# Mutating a minibinder against the UPF0102 protein KJ904_04430

The target is KJ904_04430, a UPF0102 family protein from Alphaproteobacteria.

Target sequence: MSRSRQTRQAARQRGRAAETLCVWWLRLKGYRIIGRDLRTPVGEIDILARRGDTLAVIEVKARATQDDAGAAILPAQQRRIARALDWVVQRRGDLQALSPRFDAMLIGGGRLPRHLTDAWRIE

The binder is a three-helix miniprotein of 66 residues.

Starting sequence: MSEEERERLRRLAERLLEAFVAEHPGGEPTPEEIEEFRRELFRAYRRKGVSVRPEAFLAFLDEVLQ

Modelled complex:
């Protein structure tokens, strides 16, 4: 029950705090959060939110404190996220009419998240 | 609006939100708390000379907070 367990607990709480800031940022912009940390048999979605007719699928990425380069998401990861979205939407008919948009949010460095809308497309 | 002005407004939102979140540790805000924060942010922006009508504020935030 030593210090290493407490350190891991603190790291998990910091990760949840950073993701919570992303949720607050999205809600400030008028999004409704549909789900967080959605795990499916075919992939995972960090945050799923809607605003109007847009269904935003958001990947949360860490960034270096001195580097604001945008988050590149590998094609294999993009496909897994898209499959996870399909899985979720098939179970949630209320989402089927919405237009999907794939976003990234960059967190870290003690700053507010950067929200990169339409960061990639599935074609 | 200039990129310099956008960055100043973004940083103001950042400071206010960090303070607001610190007042609600461990939990998600209620819809009422989010709306109150949005009103506080709107008032803060007006004091900085931003001229945006209340009904256009969410679209303005989309532009500022990219």
């Amino acid at each position: 029950m030593s210090r290493s367990r407490q350190t891991r607990q603190a790291a998990r709480q910091r990760g949840r705090a950073a993701e919570t800031l992303c949720v607050w940022w999205l809600r400030l912009k008028g999004y409704r959060i549909i789900g967080r940390d959605l795990r499916t048999p075919v992939g995972e979605i960090d945050i799923l939110a809607r605003r109007g007719d847009t269904l935003a699928v958001i990947e949360v990425k860490a960034r270096a404190t001195q580097d604001d380069a945008g988050a590149a998401i590998l094609p294999a990861q993009q496909r897994r996220i898209a499959r996870a979205l399909d899985w979720v939407v098939q179970r949630r008919g209320d989402l089927q009419a919405l237009s999907p948009r794939f976003d990234a949010m960059l967190i870290g460095g003690g700053r507010l998240p950067r929200h990169l809308t339409d960061a990639w497309r599935i074609e | 609006m200039s990129e310099e002005e956008r960055e100043r407004l973004r940083r103001l939102a950042e400071r206010l939100l960090e303070a607001f979140v610190a007042e609600h540790p461990g939990g998600e805000p209620t819809p009422e708390e989010i709306e109150e924060f949005r009103r506080e942010l709107f008032r803060a922006y007006r004091r900085k000379g931003v001229s945006v009508r209340p009904e256009a504020f969410l679209a303005f935030l989309d532009e500022v907070l990219q």

The site centres on a target helix bearing Leu21, Trp24, Trp25, Arg27, Leu28 and Lys29. Around it lie a target loop running from Gly110 to Pro113 and two strand residues, Arg36 and Arg51.

All complexes here are computer models, and all outcomes are predicted from them rather than measured. Each mutant is built on and compared with the baseline, the best design so far. Its mutations are carried forward only if it ranks higher.

1. Binder Val21, in helix 1, and Pro29, in the following loop, both rest against target Trp24, and the proline's backbone hydrogen-bonds to target Arg27. What does V21W/P29I do? Prediction: The pair is expected to be neutral. The new tryptophan reaches target Leu21 and Leu112, while the isoleucine keeps the Trp24 contact but loses the hydrogen bond. Binder Leu17 and Phe20 also leave Trp24, so gains and losses may cancel.

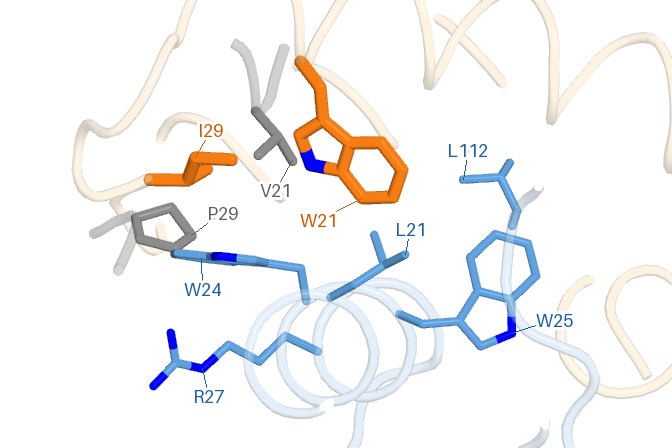
V21W/P29I near target Leu21, Trp24, Arg27 and Leu112, with old side chains gray, new ones orange and target residues blue. In every panel, a dashed line is a polar contact in that particular model; some don't hold up in repeat predictions, and the text doesn't count them.

2. Binder Glu18, in helix 1, only grazes the target loop, while Leu65, in helix 3, lies against target Trp25. How does E18L/L65F fare? Prediction: It ranks level with the baseline. Binder Leu18 meets target Leu21 and the phenylalanine stays on Trp25, but binder Arg10 loses a hydrogen bond to target Pro113, perhaps offsetting the added packing.

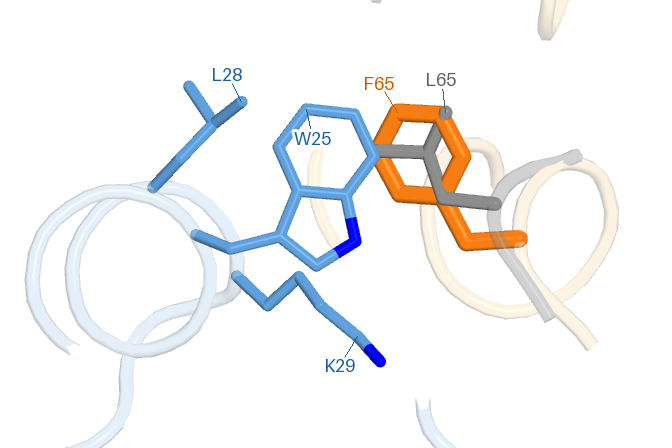
L65F beside target Trp25, Leu28 and Lys29.

3. In binder helix 3, Asp62 forms salt bridges with target Lys29 and Arg51, and Leu65 touches target Trp25. What follows from D62K/L65M? Prediction: The mutations are expected to hurt. The binder cannot be placed reliably, so its new contacts are unknown. A lysine facing two positive side chains plausibly turns attraction into repulsion, though the methionine may contribute.

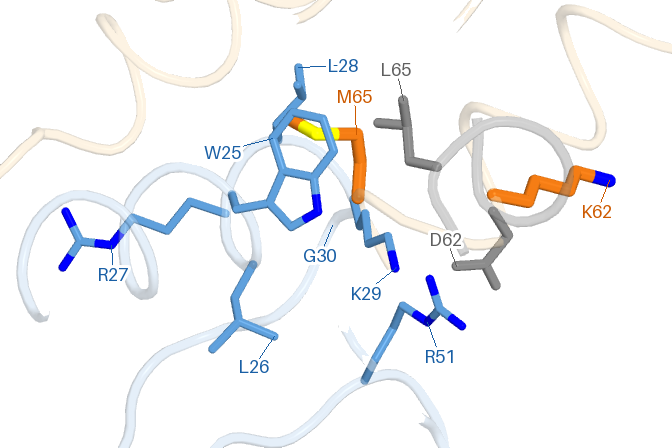
D62K/L65M laid onto the earlier design's pose, near target Trp25, Lys29 and Arg51.

4. Binder Pro31, early in helix 2, has no lasting contact with the target. What is the effect of P31D? Prediction: The mutant ranks higher and becomes the baseline. The aspartate forms a salt bridge with target Arg27. This lone mutation earns the credit, probably because it puts a complementary charge at a previously unused position on the rim.

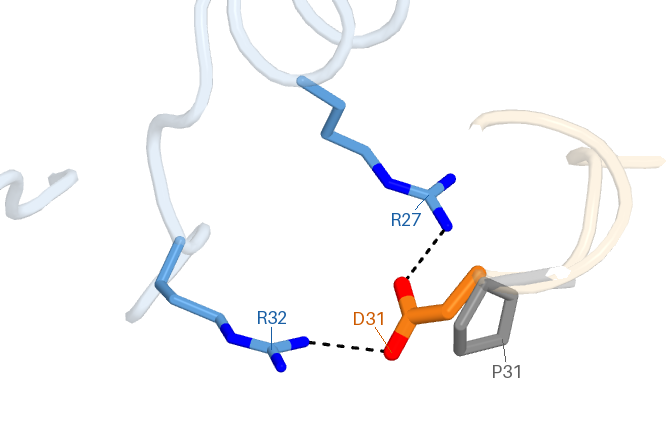
P31D with target Arg27 and Arg32.

5. Binder Asp31 now pairs with target Arg27, and binder Ile34, a turn along helix 2, leans on the same arginine. How does D31E/I34D compare? Prediction: It ranks far lower. Binder Asp34 takes over the Arg27 salt bridge, Glu31 turns to target Arg32, and binder Arg38 loses its hydrogen bond to target Leu28. The cost of burying a charge in place of isoleucine may outweigh the new pairings.

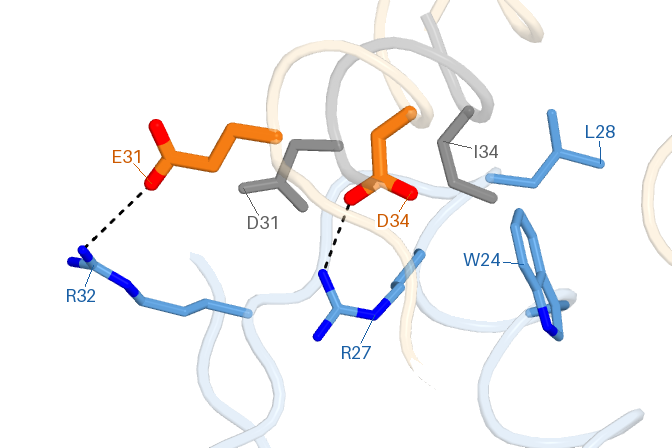
D31E/I34D among target Trp24, Arg27, Leu28 and Arg32.

6. Binder His24, in a loop, contacts target Trp24, while Leu58, in helix 3, just brushes target Leu28, Lys29 and Gly30. What comes of H24Y/L58Q? Prediction: The ranking hardly moves. The glutamine hydrogen-bonds to the backbone of target Leu28, but the tyrosine finds no steady partner. Binder Ile34 picks up contact with Trp24, which may compensate.

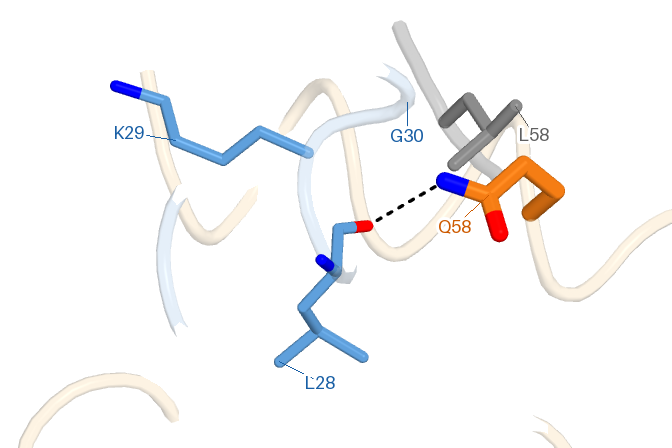
L58Q beside target Leu28, Lys29 and Gly30.

7. In binder helix 1, Ala13 makes no steady contact in this baseline, and Val21 touches target Leu21 and Trp24. What does A13D/V21I do? Prediction: It is expected to hurt greatly. No dependable arrangement of the complex emerges. The alanine lay against target Trp25 in the starting model, so an aspartate there may force charge against a nonpolar surface, although the isoleucine's share is not isolated.

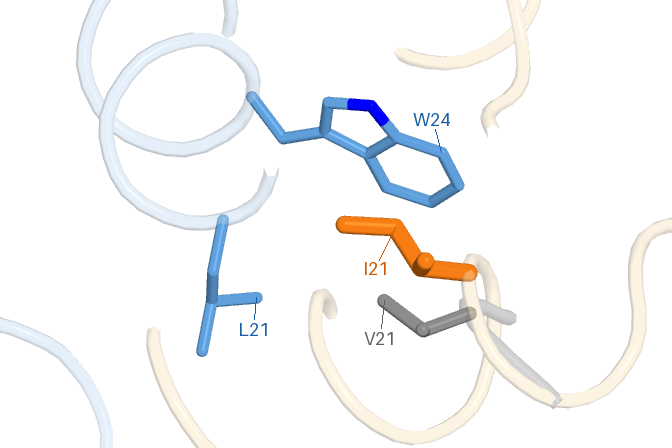
V21I laid onto the earlier design's pose, with target Leu21 and Trp24.

8. Also in binder helix 1, Leu12 has no regular target partner and Glu18 only skims target Gly110. Where does L12V/E18F rank? Prediction: It ranks far higher, and both mutations are kept. Binder Phe18 settles against target Leu21, Gly110 and Arg111, and binder Glu7 gains a salt bridge to Arg111. The valine stays out of the interface, so the ring is the likelier cause, though untested alone. It may span the gap between target helix and loop better than the leucine of mutant 2.

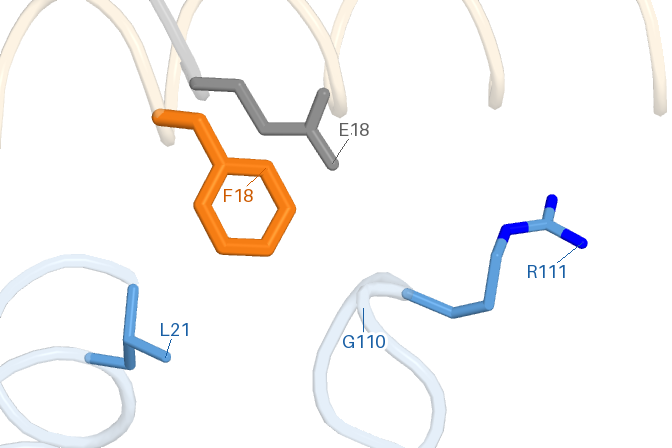
E18F with target Leu21, Gly110 and Arg111.

9. Binder Glu33, in helix 2, lies against target Trp24, and binder Leu65 against target Trp25. What happens with E33T/L65F? Prediction: The pair is expected to help and joins the baseline. The threonine keeps the Trp24 contact, while the phenylalanine touches both Trp25 and target Leu112. That wider reach, or the removal of charge beside Trp24, could explain the gain. L65F was also part of neutral mutant 2, so it cannot simply take the credit.

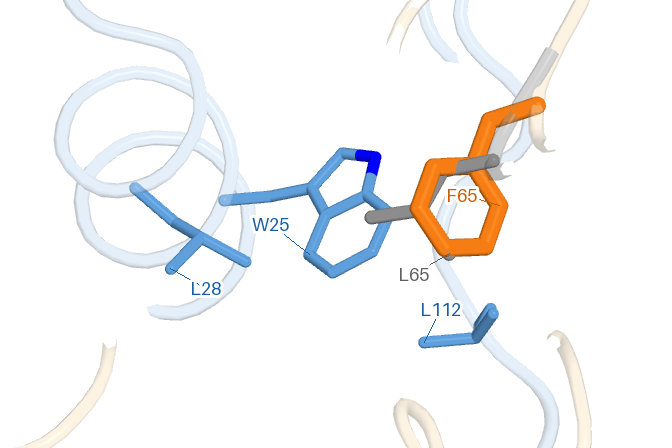
L65F near target Trp25, Leu28 and Leu112.

10. Binder Glu28, in the loop after helix 1, forms a salt bridge with target Arg36. How does E28D fare? Prediction: The mutation is predicted to be neutral. The aspartate preserves the bridge and adds a contact with target Val23, suggesting that either length of acid serves here.

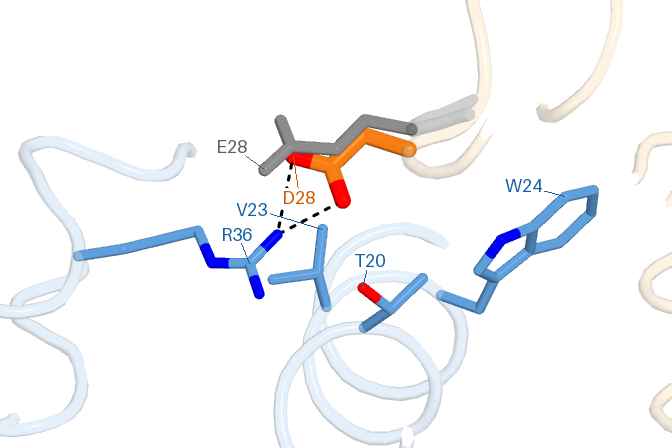
E28D with target Thr20, Val23, Trp24 and Arg36.

11. Binder Leu17, in helix 1, nestles among target Leu21, Leu112 and Pro113, while binder Glu28 pairs with target Arg36. What is the effect of L17R/E28L? Prediction: It is predicted to be strongly deleterious. The binder's position becomes uncertain. Arginine probably fits badly in that nonpolar cluster, and leucine cannot keep the salt bridge, but the two effects are not separated.

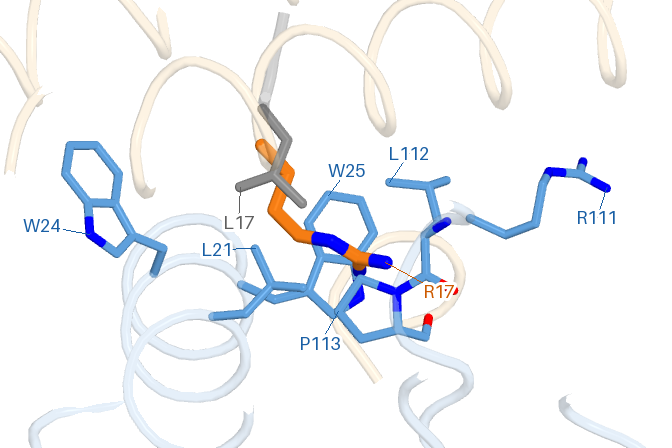
L17R laid onto the earlier design's pose, among target Leu21, Trp24, Trp25, Leu112 and Pro113.

12. Binder Glu14, in helix 1, pairs with target Arg111 and hydrogen-bonds to the Leu112 backbone. Binder Arg38, in helix 2, hydrogen-bonds to the backbone of target Arg27 and Leu28. What follows from E14Q/R38E? Prediction: The mutant ranks far lower. The glutamine bonds to the backbone of target Gly110 and Leu112 but lacks the salt bridge, and the glutamate scarcely reaches Leu28. Unlike arginine, it cannot donate hydrogen bonds to backbone carbonyls, so both positions may suffer.

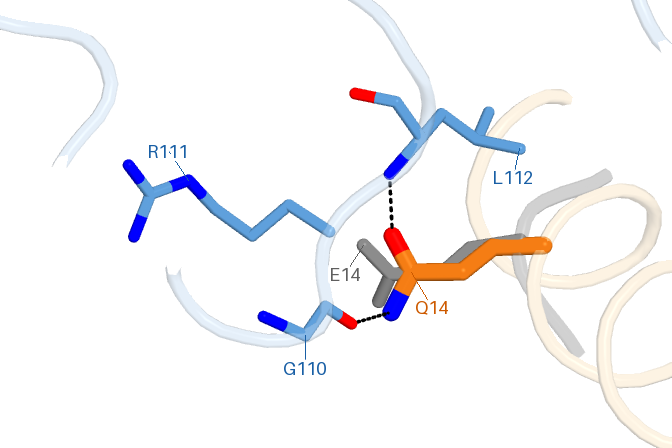
E14Q beside target Gly110, Arg111 and Leu112.

13. In binder helix 3, Leu58 touches target Lys29, and Phe65 touches target Trp25 and Leu112. How does L58Y/F65V compare? Prediction: It ranks about the same. The tyrosine covers target Lys29 and Gly30, while the valine keeps only Trp25. Either the ring at binder position 65 is dispensable or the tyrosine makes up for it.

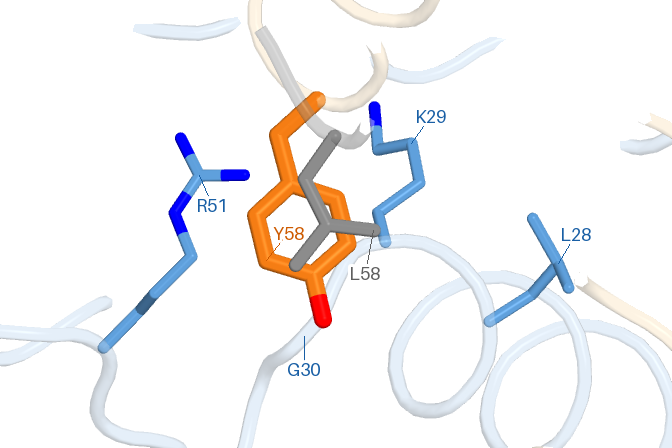
L58Y near target Leu28, Lys29, Gly30 and Arg51.

14. Binder Arg38 lies along target Leu28 while bonding to the backbone at the end of that target helix. What does R38W do? Prediction: It is expected to hurt. The tryptophan retains contact with Leu28 but makes neither backbone hydrogen bond, and binder Ala13 comes away from target Trp25. Bulk apparently cannot replace the arginine's polar contacts.

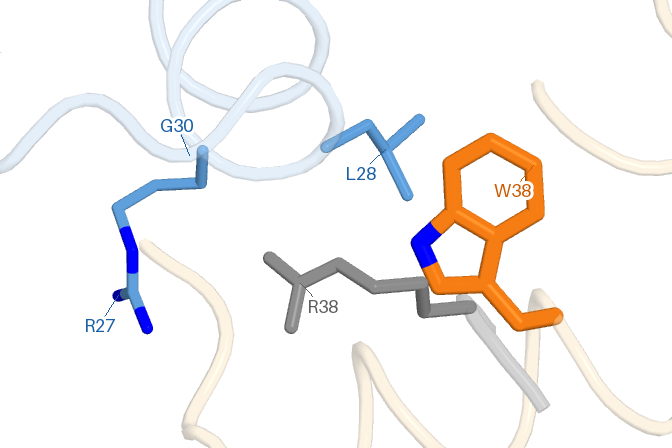
R38W with target Arg27, Leu28 and Gly30.

15. Binder Thr33 contacts target Trp24, and binder Asp62 pairs with target Arg51. What comes of T33M/D62Q? Prediction: The pair is predicted to be neutral. The methionine stays on Trp24, while the glutamine rests against Arg51 and hydrogen-bonds to the backbone of target Lys29. An uncharged polar contact may therefore stand in for this salt bridge.

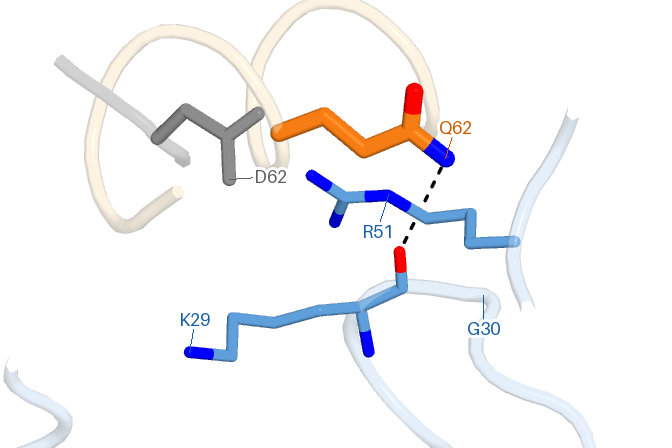
D62Q beside target Lys29, Gly30 and Arg51.

16. With binder Asp62 bridged to target Arg51, and binder Phe65 against target Trp25 and Leu112, where does D62Y/F65V rank? Prediction: It ranks lower. The tyrosine meets target Lys29 and Arg51 and hydrogen-bonds to target Tyr31, while the valine touches Trp25 and Lys29. Mutants 13 and 15 tolerate losing the ring and the acid respectively, so the tyrosine's bulk or the double loss may be responsible. The contacts do not settle which.

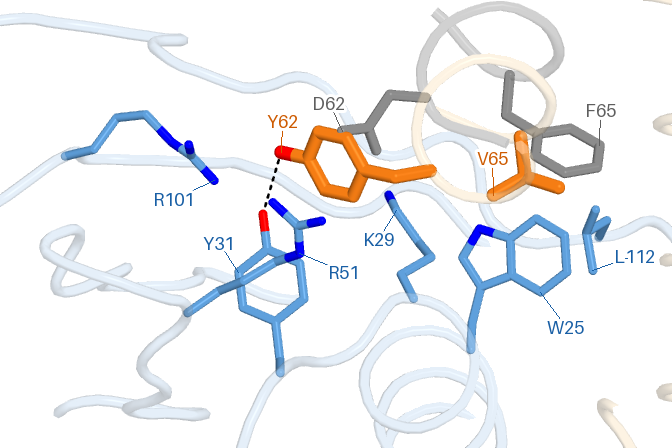
D62Y/F65V among target Trp25, Lys29, Tyr31, Arg51 and Leu112.

17. Binder Leu17 sits against target Leu21, Leu112 and Pro113, and binder Arg38 bonds to the target's helical backbone. How does L17F/R38D fare? Prediction: It is predicted to be deleterious. The phenylalanine keeps the leucine's partners and adds target Trp24 and Trp25, but the aspartate only grazes target Leu28. The missing backbone hydrogen bonds are the likelier cause, in line with mutant 14.

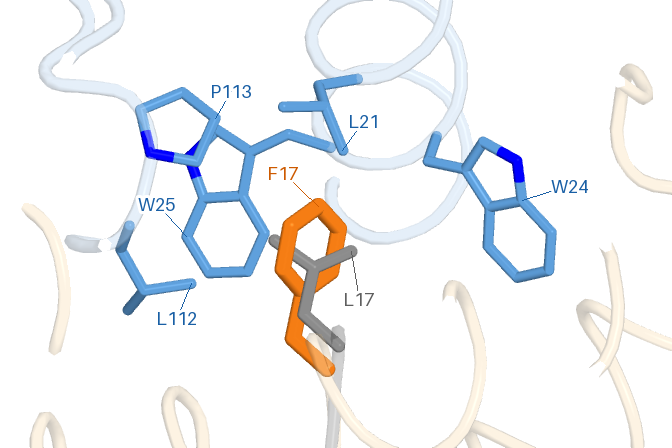
L17F with target Leu21, Trp24, Trp25, Leu112 and Pro113.

18. Binder Glu28 pairs with target Arg36, and binder Arg38 holds the backbone of target Arg27 and Leu28. What happens with E28V/R38W? Prediction: The combination is expected to hurt. The valine contacts target Val23, Arg27 and Ile33 in place of the salt bridge, and the tryptophan again lacks the hydrogen bonds. R38W ranks lower by itself, and the added packing does not appear to rescue it.

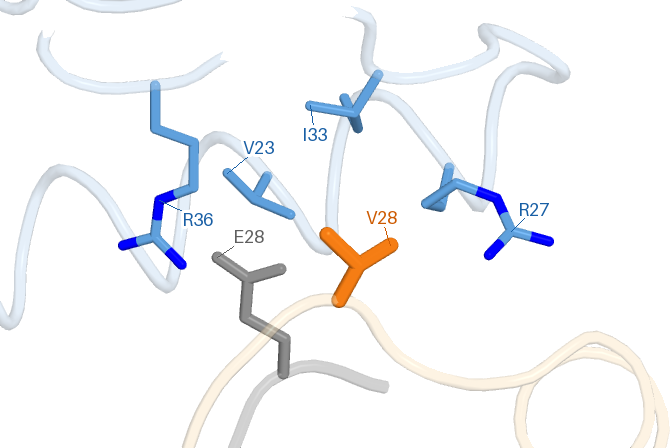
E28V near target Val23, Arg27, Ile33 and Arg36.

19. Binder Ala13 now touches target Trp25 and Leu112, while binder Phe42, in helix 2, has no steady target contact. What does A13T/F42I do? Prediction: The ranking is essentially unchanged. The threonine keeps both of the alanine's partners, and the isoleucine stays outside the interface. Binder position 13 seems to have room for a slightly larger uncharged side chain.

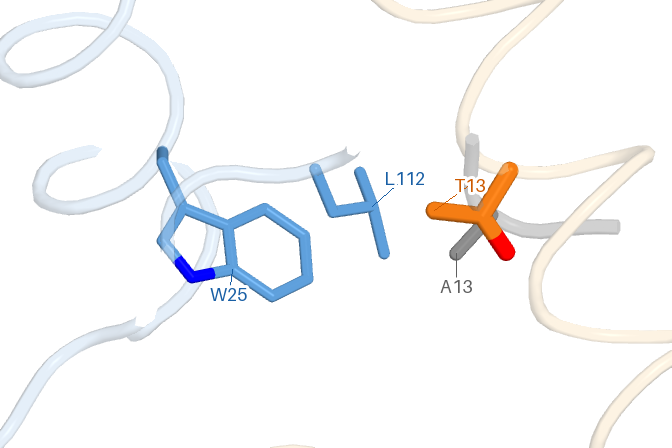
A13T beside target Trp25 and Leu112.

The best design overall is mutant 9, which carries L12V/E18F/P31D/E33T/L65F. It ranks far higher than the starting design, and its interface is modelled with confidence.

Final sequence: MSEEERERLRRVAERLLFAFVAEHPGGEPTDETIEEFRRELFRAYRRKGVSVRPEAFLAFLDEVFQ

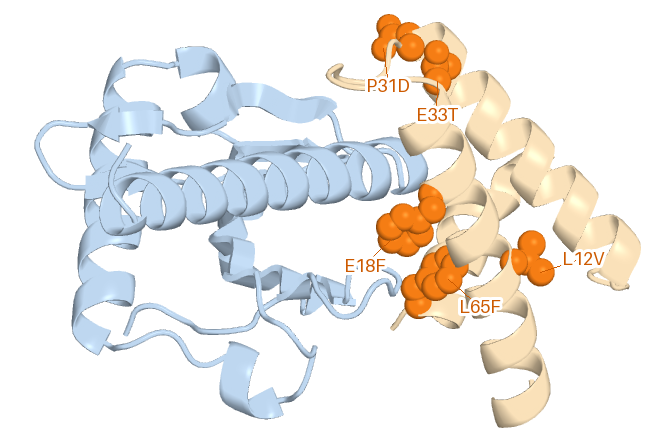
The final complex, with the target pale blue, the binder pale orange and the side chains that differ from the start as orange spheres.

The predictions favor a binder that covers the target's exposed helix and neighbouring loop with nonpolar side chains. Binder Leu17 and an aromatic ring at position 18 join target Leu21 to that loop. Binder Phe20, Val21, Phe37 and Leu41 cover target Trp24 and Leu28, while a small uncharged residue at binder position 13 and a hydrophobic one at 65 meet target Trp25.

Around this core, the favored design sets acids against arginines: binder Asp31 with target Arg27, the one gain traced to a single mutation, then binder Glu7 and Glu14 with target Arg111, and either acid at binder position 28 with target Arg36. Binder position 62 accepts aspartate or glutamine beside target Arg51, and positions 33 and 58 allow some variety. Binder Arg38 is worth keeping, probably for its hydrogen bonds to the target backbone, since every mutant that replaces it ranks lower. On the evidence of paired mutations, the predictions also disfavor charge at binder positions 13, 17 and 34, and lysine or tyrosine at 62.